Reading a nanobody interface on an ECF sigma factor

One phenylalanine stands out at this site: it sits on a greasy helix near the target's C-terminus, with the starting nanobody's CDR2 gathered around it. The target is an RNA polymerase sigma-70 factor of the ECF subfamily, from Bacteroidota. Every structure here, and every gain, loss or tie, is estimated by computation rather than measured.

Target sequence: MHKATPGIPPDAYLLAELARDNPVALESLMVRYEARIYQFVLKLLKSAELAEEITQDVFIKLWESRAMLGEIDSIAAWMYTIGRNRALNSLKEIAARHLREEQFAALATLEADGEHDILWKDYQGLLASFIEQLPPRRREILKLKIEQGLTTEEISKSLNISPHTVKHQLGKSYLTLRRWVDEFVFFLLLGVLLHPVS

Starting nanobody: EVQLVESGGGLVQPGGSLRLSCAASGGTSGPLNVGWFRQAPGKEREFVAAIFSPLGLTAYADSVKGRFTISADNSKNTAYLQMNSLKPEDTAVYYCAKIRGLGFGDWGQGTLVTVSS

The predicted pose of the binder on its target:
């Protein structure tokens, strides 16, 4: 099965070379995926500065994890997972800036008391729950993109719909997910305001 | 664009129960994340309860905790406020509002609840 662009090796080959500490393989993966990760994060966060930072972090994490990634099914899906998780952490940090000092201290105490791990697990479950609540067509398209790492063109062919429709539905999905994350963050703030930490 | 319509208010004796509904129409389908507020005559609007339905998370004002239960049925785009053990001080116009970003919006017109012997 040959899906690679002419002149650029398949992902599996690049992952094997990456596991052998070959930095040229990292460069090749960056050329292939950097723009896709950047645009995904940009659409979720609407901040070019955060999107640049998080995209860099994804590739740093890729290099750091290289020994363990040689057998994954989709490097694209893995990269989207890292980028998504970093983006969601950034949204949590942004929400914390809207709290008064006392409420911010309470949030920090929860993180110091191991609540960060609990909130992080809930946050990952939150995104999965949000994806399942999307309308069926949007959910299907988004899952193909972020869980299976397909390009717009691959999704278009898989579902027999135009690339324009795929882009439109992905855009709607990102807007909806961002809105629900904001509403979740607001709900957490409401809980703090109703029951301030003594 | 989202419109919320409250219903289920009425006159009830102390110790009685009512269930309020908040039906959403318009806008995009999705989880119904709402709060209930109430305003008694001459008083400021106060928070009663809220739900973040994707995770089933709820929050209640201390004055109603244990007596009121908020829930949502996303297939019907409707949230509910079950009010039990009602007291005369629960008399108010009850409003629902959608959680929008970092606040509440899309307020409904309200439904009157009167608790009187």
């Amino acid at each position: 099965m040959h899906k690679a662009t002419p002149g650029i090796p398949p992902d599996a080959y690049l992952l094997a070379e990456l596991a052998r500490d070959n930095p040229v393989a990292l460069e090749s993966l960056m050329v292939r995926y950097e723009a896709r990760i950047y645009q995904f994060v940009l659409k979720l966060l609407k901040s070019a500065e955060l999107a640049e930072e998080i995209t860099q972090d994804v590739f740093i994490k890729l290099w750091e994890s290289r020994a363990m990634l040689g057998e994954i099914d989709s490097i694209a899906a893995w990269m989207y997972t890292i980028g998504r998780n970093r983006a969601l952490n950034s949204l949590k940090e942004i929400a914390a800036r809207h709290l008064r000092e006392e409420q911010f201290a309470a949030l920090a105490t929860l993180e110091a008391d191991g609540e960060h791990d609990i909130l992080w697990k809930d946050y990952q479950g939150l995104l999965a729950s949000f994806i399942e609540q999307l309308p069926p067509r949007r959910r299907e398209i988004l899952k193909l993109k972020i869980e299976q790492g397909l390009t717009t063109e691959e999704i278009s062919k898989s579902l027999n719909i135009s690339p324009h429709t795929v882009k439109h539905q992905l855009g709607k999905s990102y807007l909806t997910l961002r809105r629900w994350v904001d509403e979740f963050v607001f709900f957490l703030l409401l809980g703090v305001l109703l029951h301030p930490v003594s | 664009e989202v419109q919320l319509v409250e219903s289920g208010g009425g006159l009830v004796q102390p110790g009685g129960s009512l269930r309020l509904s908040c039906a959403a129409s318009g806008g995009t389908s999705g989880p119904l994340n709402v709060g209930w507020f109430r305003q008694a005559p001459g008083k400021e609007r106060e928070f009663v309860a809220a739900i973040f339905s994707p995770l089933g998370l709820t929050a209640y004002a201390d004055s109603v905790k244990g007596r009121f239960t908020i829930s949502a049925d996303n297939s019907k785009n409707t949230a509910y406020l079950q009010m039990n053990s009602l007291k005369p001080e629960d008399t108010a116009v009850y409003y629902c509002a959608k959680i929008r970003g970092l606040g509440f919006g899309d307020w409904g017109q309200g439904t009157l609840v009167t608790v009187s012997s």

Numbering is sequential along each chain, without an antibody scheme. That phenylalanine is the target's F187, and its neighbours include F184, F186, L190 and the acidic E183. Each variant is built on the parent, meaning the best design so far, and compared with it. All mutations are in the binder.

1. Tell me plainly whether A50V+L57F+G103V helps or harms binding. In CDR2, A50 rests on target F187, and L57 on F184 and F187. G103, in CDR3, only grazes target F186. Result: It is predicted to harm, and the parent stays. No reliable pose emerges, so there are no new contacts to read. All three mutations add bulk, which could crowd the helix, but we cannot single one out.

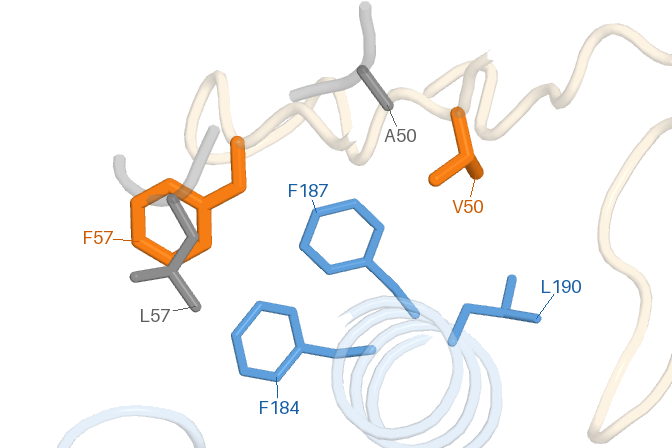
L57F and A50V beside target F184, F187 and L190, with old side chains gray, new ones orange and target residues blue. Dashes in these pictures mark polar contacts in a single prediction; the discussion ignores those that don't recur across predictions.

2. Is T58S harmful or helpful to the complex? T58, in CDR2, scarcely reaches target F187. Result: Neither; it is roughly neutral in the prediction, and we keep the parent. Serine makes the same glancing contact, so the lost methyl group probably does little. Elsewhere, binder K98 comes near target R179, two positive charges side by side.

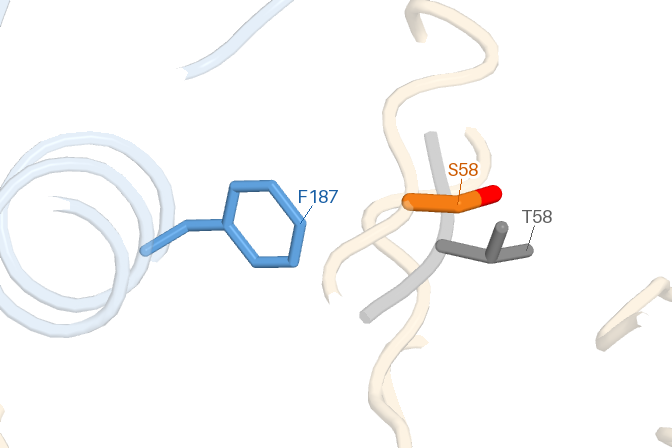
T58S beside target F187.

3. Does F52R strengthen the binder's hold on the target? F52, in CDR2, nestles among target F130, E183, F184 and F187. Result: No, predicted binding gets weaker, and the mutation is dropped. The variant has no trustworthy pose. Arginine could in principle pair with E183, but the surroundings are mostly aromatic, and burying a charge in place of a phenyl ring is probably costly.

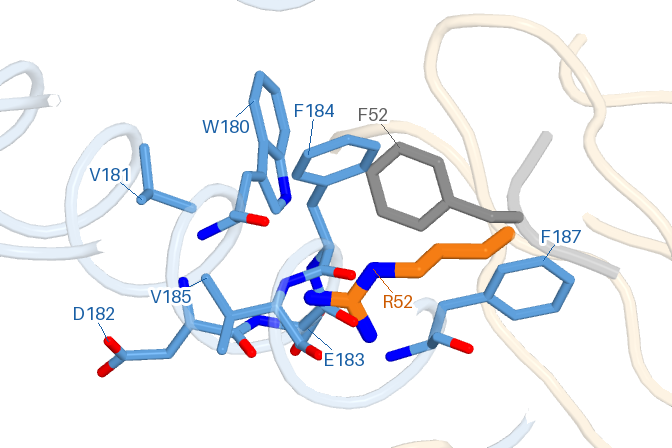
F52R, laid onto the parent's pose, with target residues including W180, E183, F184 and F187.

4. Tell me plainly whether L57F alone helps or harms. The parent's leucine lies against target F184 and F187. Result: Neither, really, as computed, so leucine stays. The ring meets the same partners, and binder K98 again approaches target R179. Either hydrophobic side chain seems to serve here. That points to A50V, G103V or the combination as the trouble in variant 1.

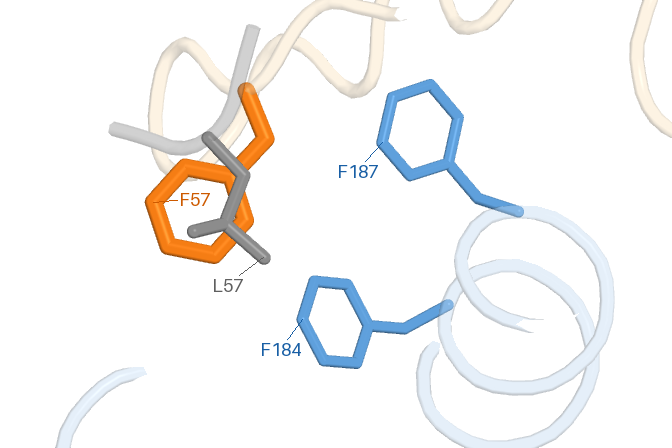
L57F against target F184 and F187.

5. Is L102R harmful or helpful to the complex? L102, in CDR3, leans on target H98 and F186. Result: Neither; the prediction is about level, and the parent is unchanged. Treat this tie cautiously, because the variant's pose is uncertain. We cannot say where the arginine goes, or conclude that this surface welcomes a charge.

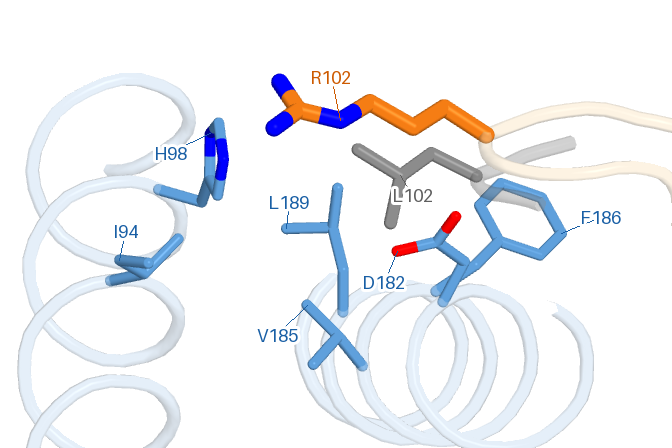
L102R near target H98, D182, F186 and L189.

6. Does I99S strengthen the hold? I99, in CDR3, sits against target E183 and F186. Result: No, binding is expected to weaken, so isoleucine stays. There is no dependable pose to inspect. A small polar serine presumably cannot replace the branched hydrocarbon that covers this part of the helix.

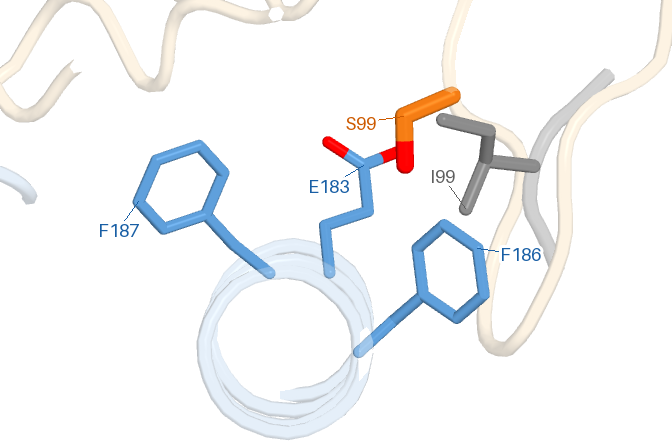
I99S near target E183, F186 and F187.

7. Tell me plainly whether P31D+F52V+L102E helps or harms. P31, in CDR1, touches target Q133 and W180. F52 sits among target F130, E183, F184 and F187, and L102 meets H98 and F186. Result: It harms predicted binding and is set aside. Again the pose is unresolved. Valine may underfill the space the ring occupied, and the new acids may be repelled by target D182 and E183, but this variant cannot separate those explanations.

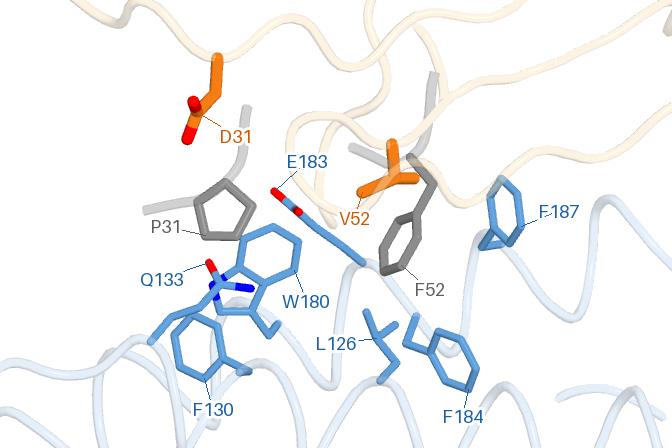
F52V and P31D with target residues including F130, Q133, W180, F184 and F187.

8. Is T58S+A59L+G101W harmful or helpful to the complex? In CDR2, T58 brushes target F187 and A59 rests on it. G101, in CDR3, just skims target D182, E183 and F186. Result: Helpful, by prediction, and this becomes the parent with all three mutations. S58 still only brushes F187, while L59 extends from that ring to L190, G191 and L194. W101 lies against target D182 and V185, and binder K98 gains a salt bridge to E183. Since T58S alone was neutral, the added hydrophobic bulk is the likelier cause, though we cannot divide the credit.

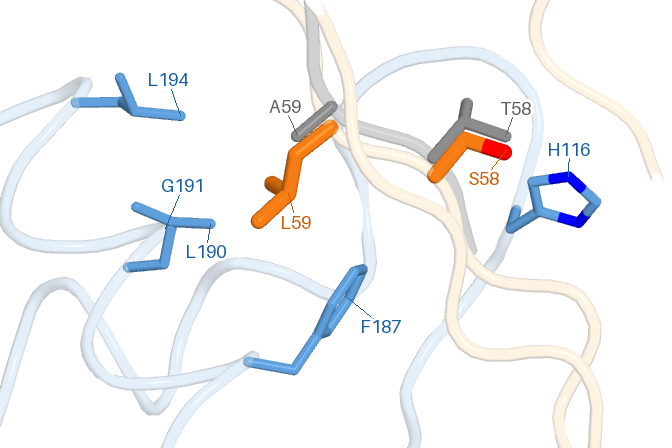
A59L and T58S with target residues including F187, L190, G191 and L194.

9. Does L59G strengthen the hold? L59 now spans target F187, L190, G191 and L194. Result: No, modelled binding stays roughly where it was, and leucine is retained. Glycine hardly reaches F187, but the pose shifts: framework F37 and R45 meet the target's F104, and binder W101 meets target K46. These contacts may offset the loss. Either way, the leucine looks less essential than its many neighbours suggest.

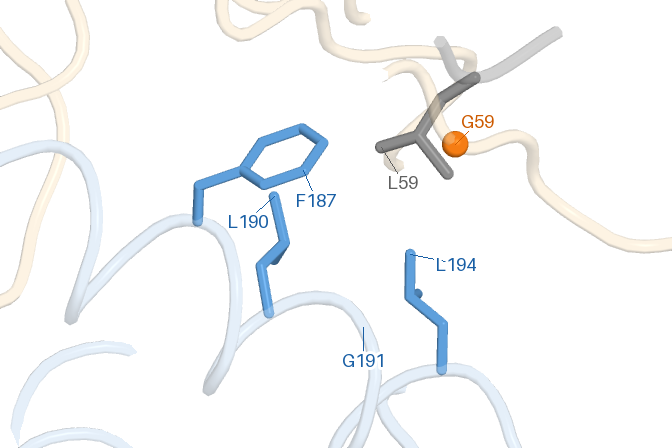
L59G beside target F187, L190, G191 and L194.

10. Tell me plainly whether L55F helps or harms. L55, in CDR2, contacts target F130 and F184. Result: Neither, really, in the prediction, so the parent stands. Phenylalanine keeps those partners and adds L126 and S129. This patch apparently has room for a ring, but touching more residues brings no clear benefit.

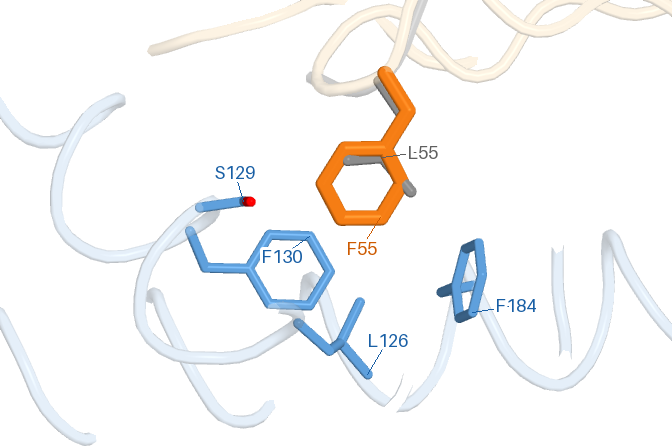
L55F among target L126, S129, F130 and F184.

11. Is I51L harmful or helpful to the complex? I51, in CDR2, has only a slight contact with target F187. Result: Neither; it is computed to be roughly neutral and is not kept. Leucine is just as marginal. Exchanging similar side chains that hardly engage the target probably leaves the interface as it was.

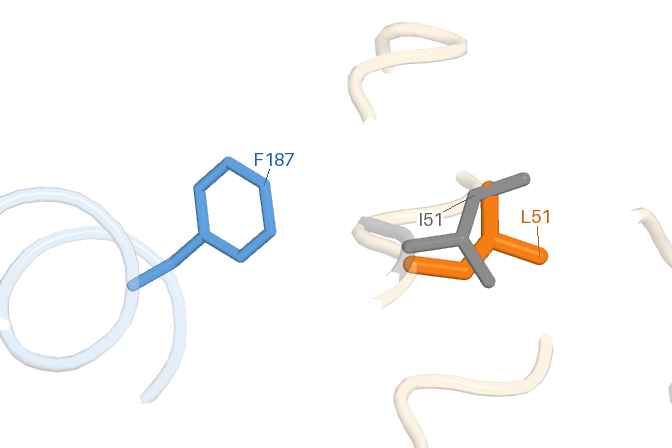
I51L near target F187.

12. Does G103T strengthen the hold? G103, in CDR3, is barely within reach of target F186. Result: Yes, it strengthens predicted binding and joins the parent. Threonine settles against target H98. Framework F37 and R45 pick up the target's F104, and R45 forms a backbone-to-backbone hydrogen bond with target A105, while binder L59 lets go of L194. The gain may come from these wider adjustments as much as from the threonine's own contact.

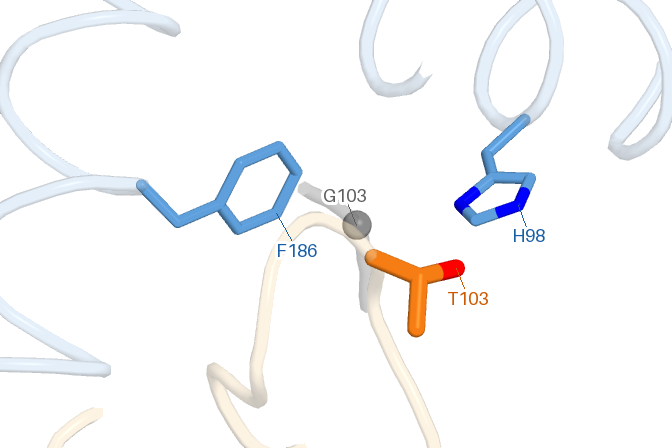
G103T near target H98 and F186, with the old binder laid onto the new pose.

13. Tell me plainly whether N33S helps or harms. N33, in CDR1, donates a hydrogen bond to target E183. Result: It helps, as modelled, and is carried forward. Yet serine only grazes E183, and other contacts disappear too: binder P54 with target F130, L55 with F184, and the binder's F104 with the target's F104. The contacts do not explain the improvement, though evidently this hydrogen bond is dispensable.

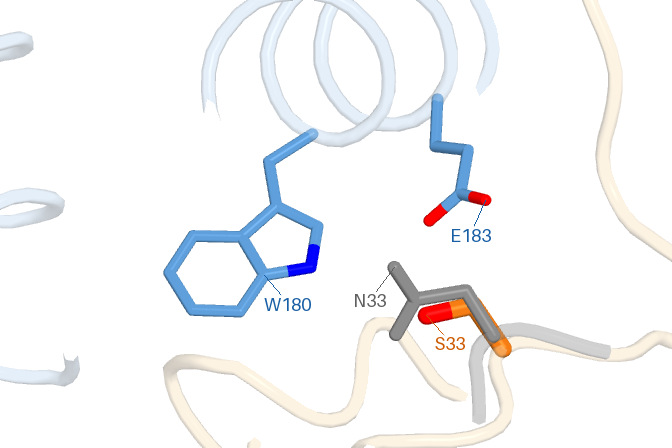
N33S near target W180 and E183.

14. Is P31W+I99N+T103I harmful or helpful to the complex? P31 rests on target W180, I99 on E183 and F186, and T103 on H98. Result: Harmful, by a large predicted margin, and none of the three is kept. The pose shifts, with W31 against target Q133 and W180, I103 against R84 and F186, and N99 scarcely touching E183 and F186. Binder F37, E44 and W101 lose their contacts with target F104, A105 and K46, respectively. A polar residue at 99 recalls the setback with I99S, but the other mutations may share the blame.

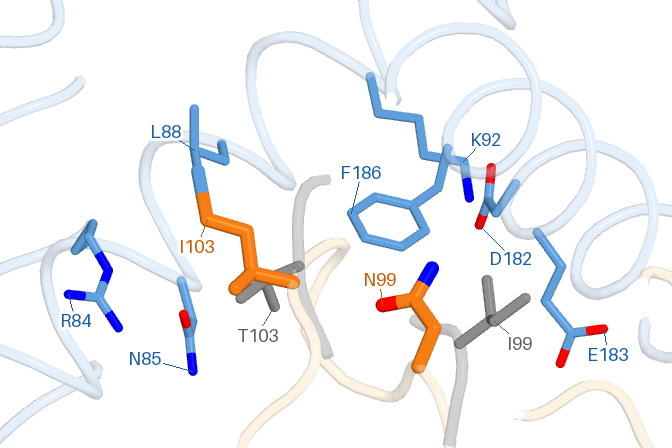
I99N and T103I near target R84, E183 and F186, with the old binder laid onto the new pose.

15. Does L102F strengthen the hold? In the current parent, L102 touches target L91 and I94, and its backbone hydrogen-bonds to H98. Result: Yes, binding is predicted to strengthen, and we have a new parent. The pose shifts, placing F102 among target A76, A77, Y80, F186 and L189. Binder W101 gains target F40, while P54 and L55 recover F130 and F184. In exchange, framework F37, E44 and F47 release target F104, A105 and L190, respectively. A flat, nonpolar ring plausibly suits this aromatic-lined pocket, although the whole rearrangement may contribute.

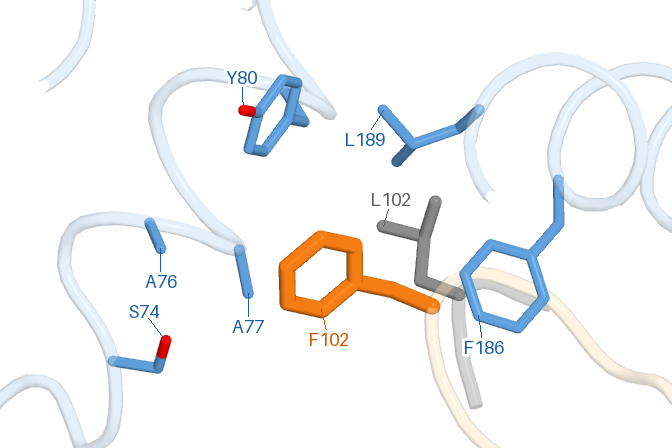
L102F among target A76, A77, Y80, F186 and L189, with the old binder laid onto the new pose.

16. Tell me plainly whether W101G helps or harms. W101 now lies among target F40, Y80, T81, R84, V185 and F186, with a hydrogen bond to T81. Result: It harms predicted binding, so tryptophan stays. Glycine offers only a backbone hydrogen bond to target E183. Binder F102 also loses A76, A77 and Y80 and touches D182 instead. Contacts regained by binder F47 with L190 and I99 with F186 do not make up the difference. In this pose, the tryptophan seems both to fill space and to hold its neighbour in place.

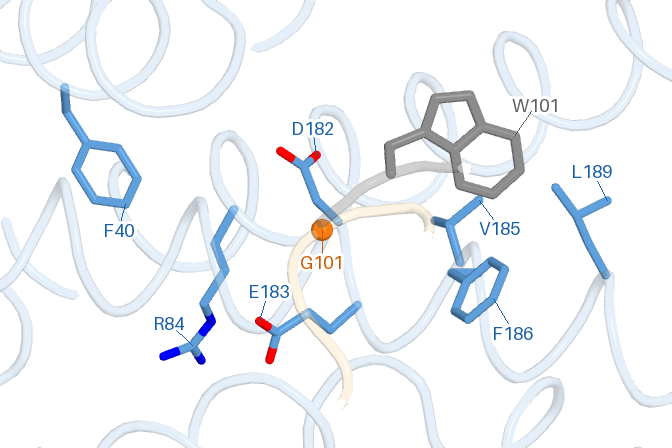
W101G with target residues including F40, R84, E183, V185 and F186.

The best design overall is variant 15, which carries N33S+T58S+A59L+G101W+L102F+G103T. It is predicted to bind far better than the starting nanobody, though confidence in its modelled interface is only moderate.

Final nanobody: EVQLVESGGGLVQPGGSLRLSCAASGGTSGPLSVGWFRQAPGKEREFVAAIFSPLGLSLYADSVKGRFTISADNSKNTAYLQMNSLKPEDTAVYYCAKIRWFTFGDWGQGTLVTVSS

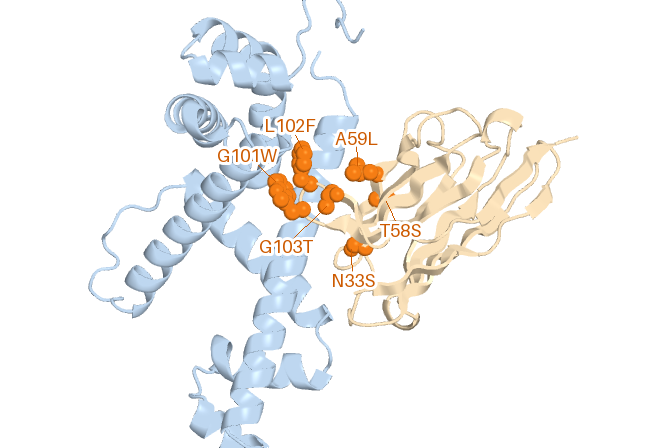
The whole final complex, with the target pale blue, the binder pale orange and side chains that differ from the start as orange spheres.

So what does this target want? The predictions favor broad hydrophobic cover of the helix that runs through its F184, F186 and F187. In CDR2, that means an aromatic ring at 52, set among target F130, W180, F184 and F187. Positions 55 and 57 take leucine or phenylalanine about equally well. Leucine at 59 reaches along the helix but appears replaceable, and the conservative changes at 51 and 58 make little difference.

In CDR3, the predictions favor isoleucine at 99 and a pair of aromatics, W101 and F102, between target F186 and the helix bearing Y80 and T81. The binder's F104 adds cover on F186 and L190, and its K98 pairs with E183, although neither is tested by mutation. Threonine at 103 and serine at 33 are also preferred, for less clear reasons.

They argue against arginine at 52, a polar residue at 99 and stripping the side chain from 101. Extra bulk at 50, a large residue at 31 and acids at 31 or 102 deserve caution, but appear only in combinations. They also discourage designing by contacts alone, since a variant can touch more of this target and gain nothing, or give up a hydrogen bond and improve.